Editing a minibinder against a Siphonobacter YCII-related domain-containing protein

The target is a YCII-related domain-containing protein from Siphonobacter.

Target sequence: MQYYIQAYDFTDENALIRRMQARPAHLQRMRELKQAGHFIMGGAILSDAGAMIGSVIIMDFPEEFMLMKWLETEPYLLEKVWDRIEIKPFRQAEV

Starting binder sequence: MSLSRQEAAKIFLRAMGGSDPNFIEILALVLQLSSPEFMELIERGANGDDAAMEQAKERYRSKP

Modelled complex:
């Protein structure tokens, strides 16, 4: 099953600092998930001024429990980078 | 009593030992994406069906 994950960061004065500090671990986790065949695509949501303010990620897991295990270890959740998260089933269009 | 699916999932996650409210909220969203049979089991357990609760816990524990 593919899953669409959309997250927006906290908006306090230190939120971007926390994102930048956690980002190496986050990217390492994404590389591991990509190598395992789970990470399909993702990136930062940008403000009009080009600052990172959130994330969009498409994951493919055979079961939702693997999605739960990822989220429990996700550096952006552990380090209070993501405030709000939406998760939906997803189907990539054939183009 | 009419529990929402979100509240039923949160009751289940607390019964499994979850204590971080933010993670409970997020993981409850993910549980609602599980199979209809598993979510129905969670709903019955959260409504006081102890056999359903134990079955749900067993399925959850058996996941890798």
């Amino acid at each position: 099953m593919q899953y669409y994950i959309q997250a927006y960061d906290f908006t306090d004065e230190n939120a971007l600092i926390r994102r930048m500090q956690a980002r190496p671990a986050h990217l390492q986790r994404m590389r591991e998930l990509k190598q395992a065949g789970h990470f399909i695509m993702g990136g930062a949501i940008l403000s009009d001024a080009g600052a990172m303010i959130g994330s969009v990620i498409i994951m493919d897991f055979p079961e939702e429990f693997m999605l739960m295990k990822w989220l429990e270890t996700e550096p952006y959740l552990l380090e209070k980078v993501w405030d709000r998260i939406e998760i939906k089933p997803f189907r990539q269009a054939e183009v | 009593m009419s529990l929402s699916r979100q509240e039923a999932a949160k009751i289940f996650l607390r019964a499994m030992g979850g204590s971080d409210p933010n993670f409970i909220e997020i993981l409850a969203l993910v549980l609602q994406l599980s199979s209809p049979e598993f979510m129905e089991l969670i709903e019955r357990g959260a409504n006081g069906d102890d056999a359903a609760m134990e079955q749900a816990k067993e399925r959850y524990r058996s996941k890798p």

Every structure and outcome here is a computed prediction, and none has been measured in the laboratory.

Q: Can you tell me how binding shifts, if at all, with the p.Lys63Ile variant of this binder?

A: It is predicted to shift downward. In the binder's fourth helix, Lys63 forms a salt bridge with target Glu63 and rests against target Phe65. Isoleucine cannot supply that charge, a plausible cause, although the variant cannot be placed reliably enough to read its contacts. The starting design remains the incumbent, our best so far.

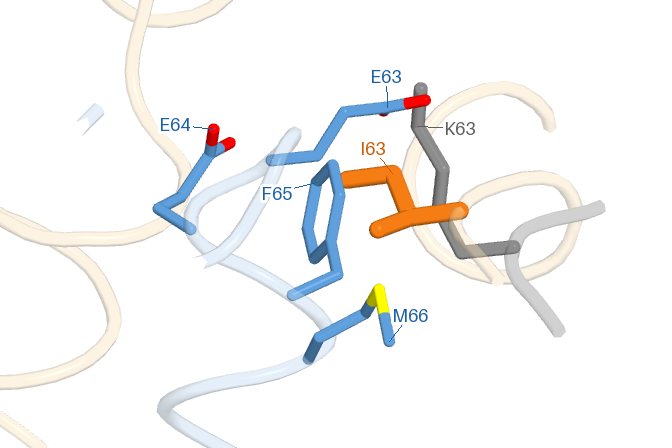
The p.Lys63Ile variant is laid onto the earlier pose, with the old side chain gray, the new one orange, and target Glu63, Glu64, Phe65 and Met66 blue. Here and below, any dashes link polar atoms that lie close in one sampled model; the text goes by what most predictions agree on, which may be fewer bonds.

Q: Suppose the incumbent acquires p.Phe23Leu and p.Leu29Gln, both in its second helix. Which way would binding move?

A: Upward, the prediction says, and both edits are kept. Phe23 lies against target Leu71, Glu72, Leu77 and Leu78, whereas the smaller leucine retains only Glu72. Leu29 merely grazes target Ile85, but glutamine hydrogen-bonds to its backbone. Binder Val30 loses contact with target Glu64. The new bond may outweigh the lost packing, though neither edit is tested alone.

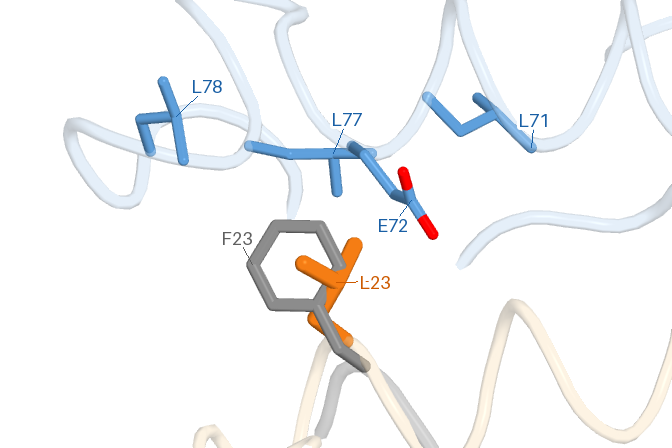
The p.Phe23Leu edit is shown with target Leu71, Glu72, Leu77 and Leu78.

Q: True or false: p.Pro64Arg strengthens binding to the target.

A: True, predicted binding improves, and the edit carries forward. At the binder's tail, proline's contact with target Phe65 gives way to a salt bridge between arginine and target Glu72. A long, positive side chain seems well suited to reaching that acid. Meanwhile, target Glu64 regains binder Val30 but loses a hydrogen bond from binder Ser34.

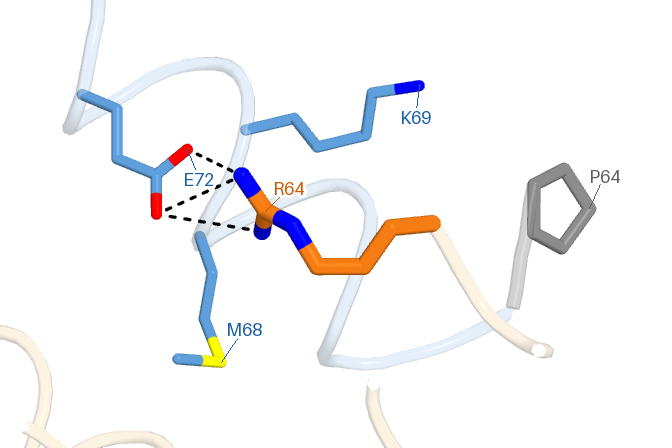
The p.Pro64Arg edit appears with target Met68, Lys69 and Glu72, the old binder laid onto the new pose.

Q: How does binding shift, if at all, with p.Ile26Ala?

A: It shifts sharply upward in the prediction, giving a new incumbent. In the binder's second helix, Ile26 touches target Leu77 and Ile85, and alanine keeps only Ile85. But look at its neighbours: binder Asn22 gains a hydrogen bond to the backbone of target Asp83, while binder Leu23 and Val30 reach target Leu71 and Ile87, respectively. Removing bulk probably lets the helix settle more snugly.

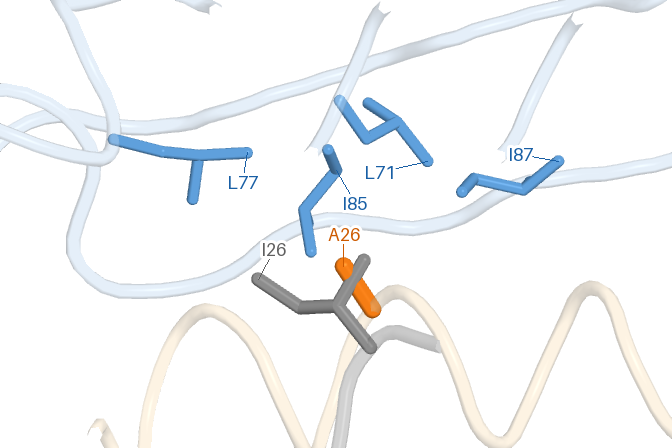
The p.Ile26Ala edit is shown with target Leu71, Leu77, Ile85 and Ile87.

Q: If the incumbent acquires p.Leu23Thr and p.Arg64Ile, which direction does binding move?

A: Downward, as modelled, so neither edit stays. Binder Leu23 sits against target Leu71 and Glu72, while the shorter, more polar threonine only skims them and Leu77. At the tail, isoleucine gives up the salt bridge to target Glu72 and scarcely reaches target Phe65 and Lys69. Either loss could be responsible.

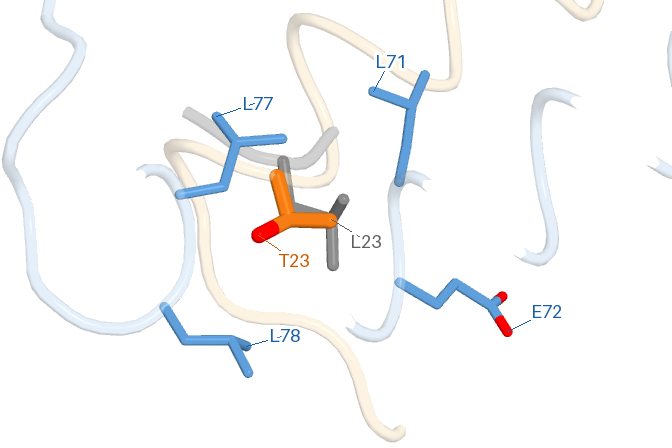
The p.Leu23Thr edit is shown with target Leu71, Glu72, Leu77 and Leu78.

Q: True or false: p.Leu23Gly together with p.Tyr60Phe strengthens binding.

A: False; computed binding gets much weaker, and the incumbent stands. Glycine has no side chain to meet target Leu71 and Glu72, and it tends to loosen helices. That may be why binder Asn22 loses its bond to target Asp83 and binder Val30 leaves target Ile87. In the fourth helix, phenylalanine keeps tyrosine's contact with target Met68 but not Phe65. We cannot divide the blame.

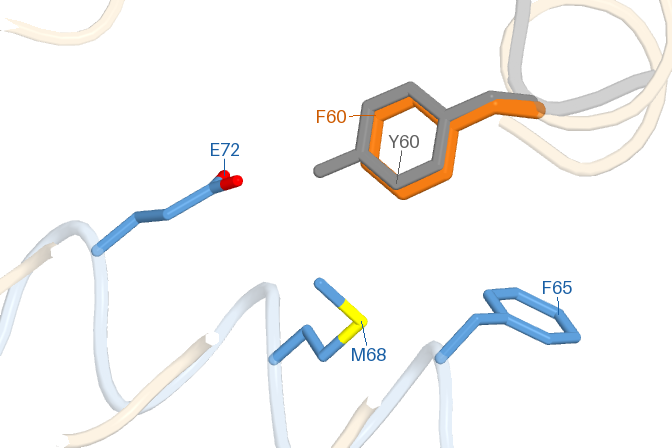
The p.Tyr60Phe edit is shown with target Phe65, Met68 and Glu72.

Q: Can you say how binding shifts, if at all, with p.Asn22Leu and p.Arg59His?

A: It is predicted to shift upward, and both edits join the incumbent. In the second helix, leucine trades asparagine's hydrogen bond to the target Asp83 backbone for broad contact with target Leu77, Trp82, Asp83, Arg84 and Ile85. In the fourth, Arg59 has no lasting partner, and histidine just brushes target Phe65. Binder Leu23 also gains target Leu77, and binder Ser34 again bonds to target Glu64. Covering a partly nonpolar patch with leucine looks the likelier explanation, but that edit is not isolated.

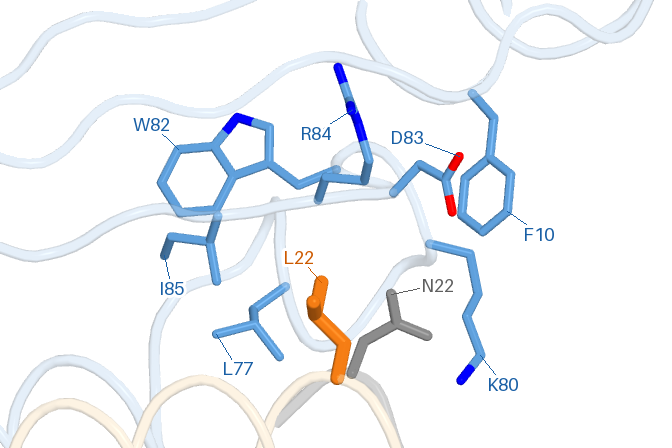
The p.Asn22Leu edit is shown with target Phe10, Leu77, Lys80, Trp82, Asp83, Arg84 and Ile85.

Q: Imagine the incumbent acquires p.Leu23Met. Where would binding move?

A: Probably nowhere; the prediction stays about flat, and leucine is retained. Methionine meets target Leu71, Glu72 and Leu77 just as leucine does, though binder Leu22 slips off target Ile85. This position appears to tolerate another nonpolar side chain of similar size.

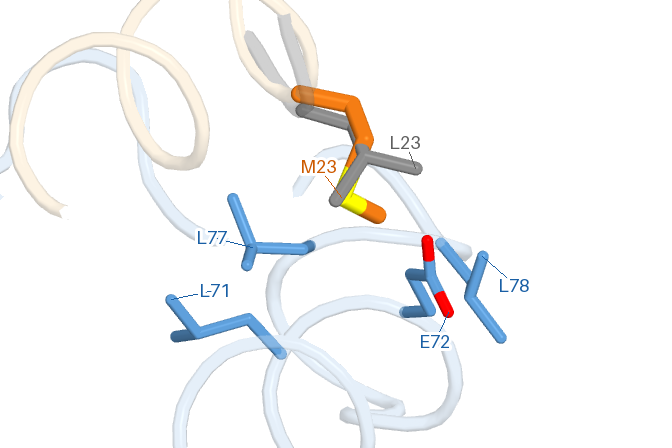
The p.Leu23Met edit is shown with target Leu71, Glu72, Leu77 and Leu78.

Q: True or false: p.Leu22Phe with p.Leu31His strengthens binding.

A: False; predicted binding weakens, and both second-helix edits are dropped. Phenylalanine covers the same target residues as Leu22, and histidine still meets target Met68. Binder Gln29 gains packing against target Ile87, while binder Tyr60 loses target Met68. A polar ring may suit that methionine less well, but the contacts do not clearly explain the decline.

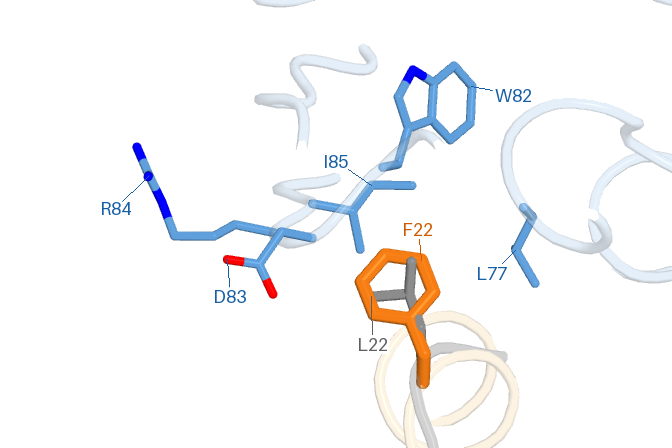
The p.Leu22Phe edit is shown with target Leu77, Trp82, Asp83, Arg84 and Ile85.

Q: What shift in binding, if any, do you expect from p.Leu27Asp?

A: A steep downward one is predicted, so the incumbent stays. In the second helix, binder Leu27 nestles against target Met68, Leu71 and Glu72. With aspartate, no dependable arrangement of the complex emerges. Presumably a negative charge is costly beside nonpolar side chains and a glutamate.

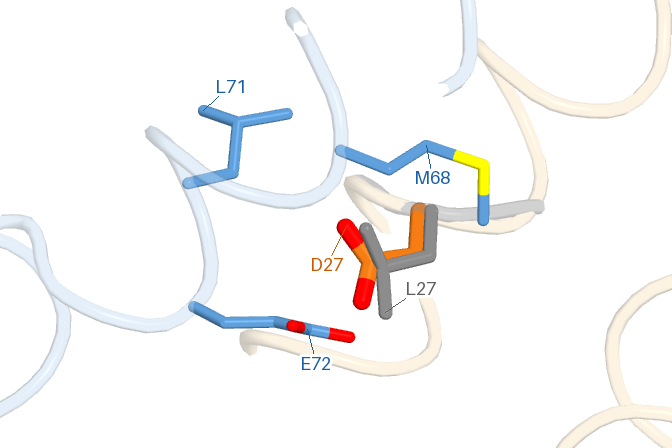
The p.Leu27Asp variant is laid onto the earlier pose beside target Met68, Leu71 and Glu72.

Q: Were the incumbent to acquire p.Leu27Val and p.Lys63Leu, which way would binding move?

A: Downward, by the computation, and neither is kept. Valine is nonpolar but shorter than leucine, holding target Met68 while losing Leu71 and Glu72. Leucine at binder position 63 preserves contact with target Phe65 but forfeits the salt bridge to target Glu63. Binder Phe38 also parts from target Phe65. Lost reach and lost charge may both matter.

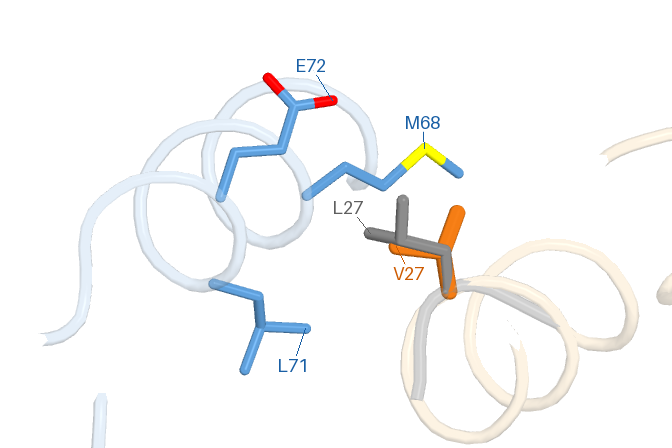
The p.Leu27Val edit is shown with target Met68, Leu71 and Glu72.

Q: True or false: p.Leu22Asn plus p.Leu27Gln strengthens binding.

A: False; modelled binding gets far weaker, and the incumbent holds. Asparagine replaces the broad contact of binder Leu22 with a hydrogen bond to the backbone of target Trp82. Glutamine keeps target Met68 and bonds to Glu72, but loses Leu71. Binder Leu23 also leaves target Leu77, and binder Ser34 loses its bond to target Glu64. The new hydrogen bonds apparently cannot repay the lost nonpolar packing.

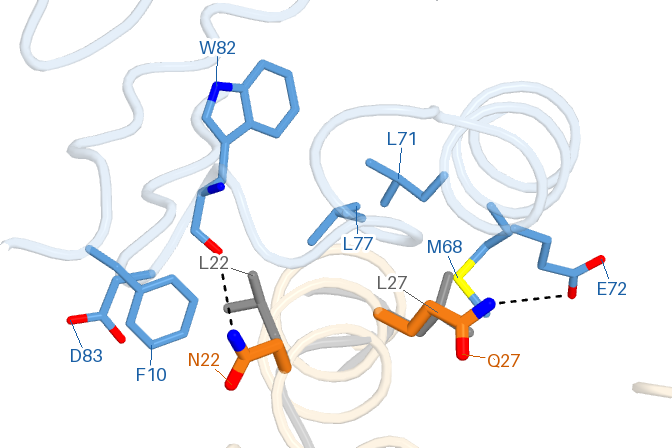
The p.Leu22Asn and p.Leu27Gln edits are shown with target Phe10, Met68, Leu71, Glu72, Leu77, Trp82 and Asp83.

Q: Could you tell me how binding shifts, if at all, with p.Leu27Tyr?

A: It is predicted to fall a long way, so leucine stays. Tyrosine retains target Met68, Leu71 and Glu72, and even adds hydrogen bonds to Glu72 and the Met68 backbone. Those contacts alone would not explain the fall. However, binder Leu23 loses target Glu72 and binder Ser34 loses its bond to target Glu64, suggesting that the large ring disturbs the helix's fit.

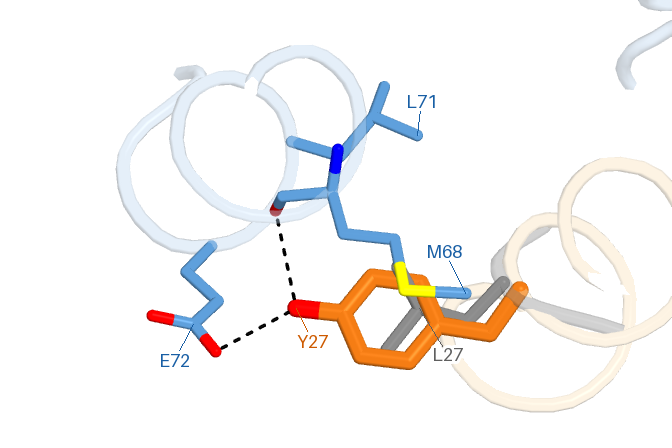
The p.Leu27Tyr edit is shown with target Met68, Leu71 and Glu72.

Q: Suppose the incumbent takes on p.Leu23Thr and p.Arg64Pro. In which direction would binding move?

A: Strongly downward, in the prediction, and both are set aside. Threonine makes only glancing contact with target Leu71, Glu72 and Leu77, where leucine sits closely. Proline exchanges the salt bridge to target Glu72 for a hydrogen bond from its own backbone to target Lys69. Binder Leu22 also loses target Arg84 and Ile85, so the damage seems to spread beyond the edited sites.

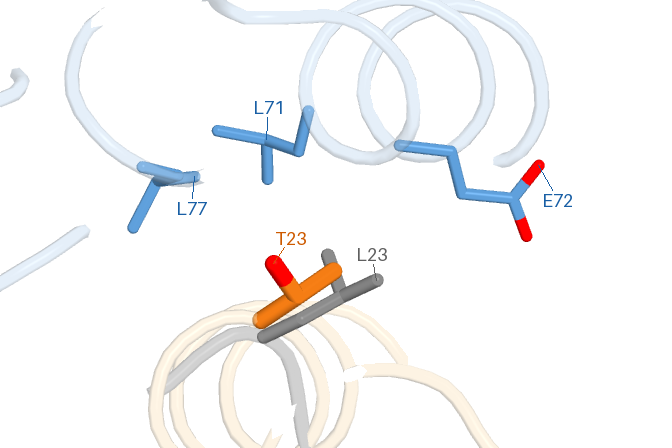
The p.Leu23Thr edit is shown with target Leu71, Glu72 and Leu77.

Q: True or false: p.Asp20Gln with p.Ala26Ile strengthens binding.

A: False; binding is predicted to weaken, leaving the incumbent in place. In a binder loop, Asp20 lightly brushes target Leu77 and Lys80, while glutamine finds no consistent partner. Isoleucine adds target Leu77 to alanine's contact with Ile85, but binder Leu22 loses target Trp82, Arg84 and Ile85. Although the edits come together, this fits the earlier inference that bulk at position 26 holds its neighbours away.

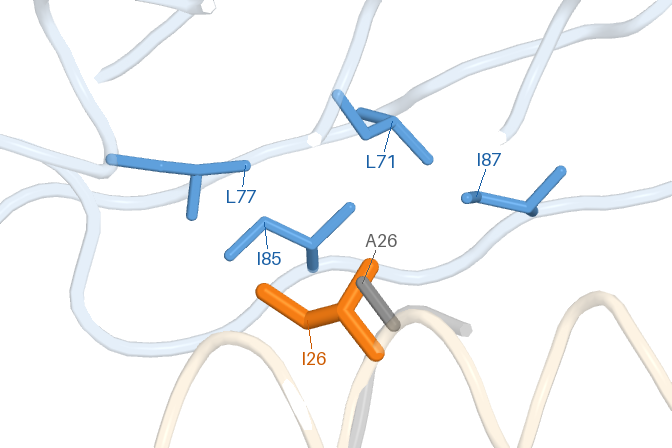
The p.Ala26Ile edit is shown with target Leu71, Leu77, Ile85 and Ile87.

Q: How does binding shift, if at all, with the p.Gln29Pro variant?

A: It shifts far downward, as computed, and glutamine is retained. Binder Gln29 hydrogen-bonds to the backbone of target Ile85 and Ile87, along a strand. Proline makes no lasting contact and may also distort the second helix. Consistent with that, binder Leu22 leaves target Leu77, Trp82 and Asp83 and picks up target Phe10.

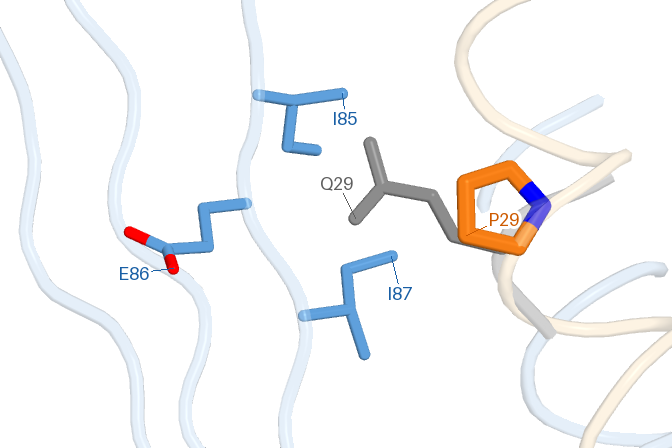
The p.Gln29Pro edit is shown with target Ile85, Glu86 and Ile87.

The best design overall carries p.Asn22Leu, p.Phe23Leu, p.Ile26Ala, p.Leu29Gln, p.Arg59His and p.Pro64Arg. It is predicted to bind far better than the starting design, and its interface is modelled with confidence.

Final binder sequence: MSLSRQEAAKIFLRAMGGSDPLLIEALAQVLQLSSPEFMELIERGANGDDAAMEQAKEHYRSKR

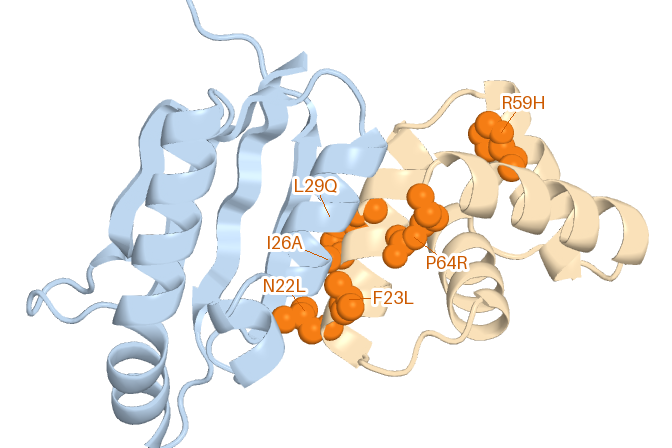
The whole final complex is shown with the target pale blue, the binder pale orange, and side chains that differ from the start as orange spheres.

So what does this target want from a binder? The predictions favor a closely fitting, largely nonpolar second helix. They favor leucine at binder position 22, across target Leu77 and Trp82 through Ile85, and leucine or methionine at 23, against target Leu71, Glu72 and Leu77. Single edits give the clearest support for a small alanine at 26, leucine at 27 against target Met68, Leu71 and Glu72, and glutamine at 29 to bond with the target's strand backbone.

Toward the binder's tail, the predictions favor positive charges, with Lys63 and Arg64 pairing with target Glu63 and Glu72. Binder Val30, Leu31, Leu33, Phe38 and Tyr60 supply further packing and Ser34 a hydrogen bond, though none is varied alone.

The predictions argue against removing those charges, restoring bulk at binder position 26, shrinking 23 to threonine or glycine, putting proline at 29, or making 27 shorter, polar, acidic or aromatic. Some of these warnings rest on paired edits. Above all, avoid gaining a contact at one position at the expense of its neighbours' fit.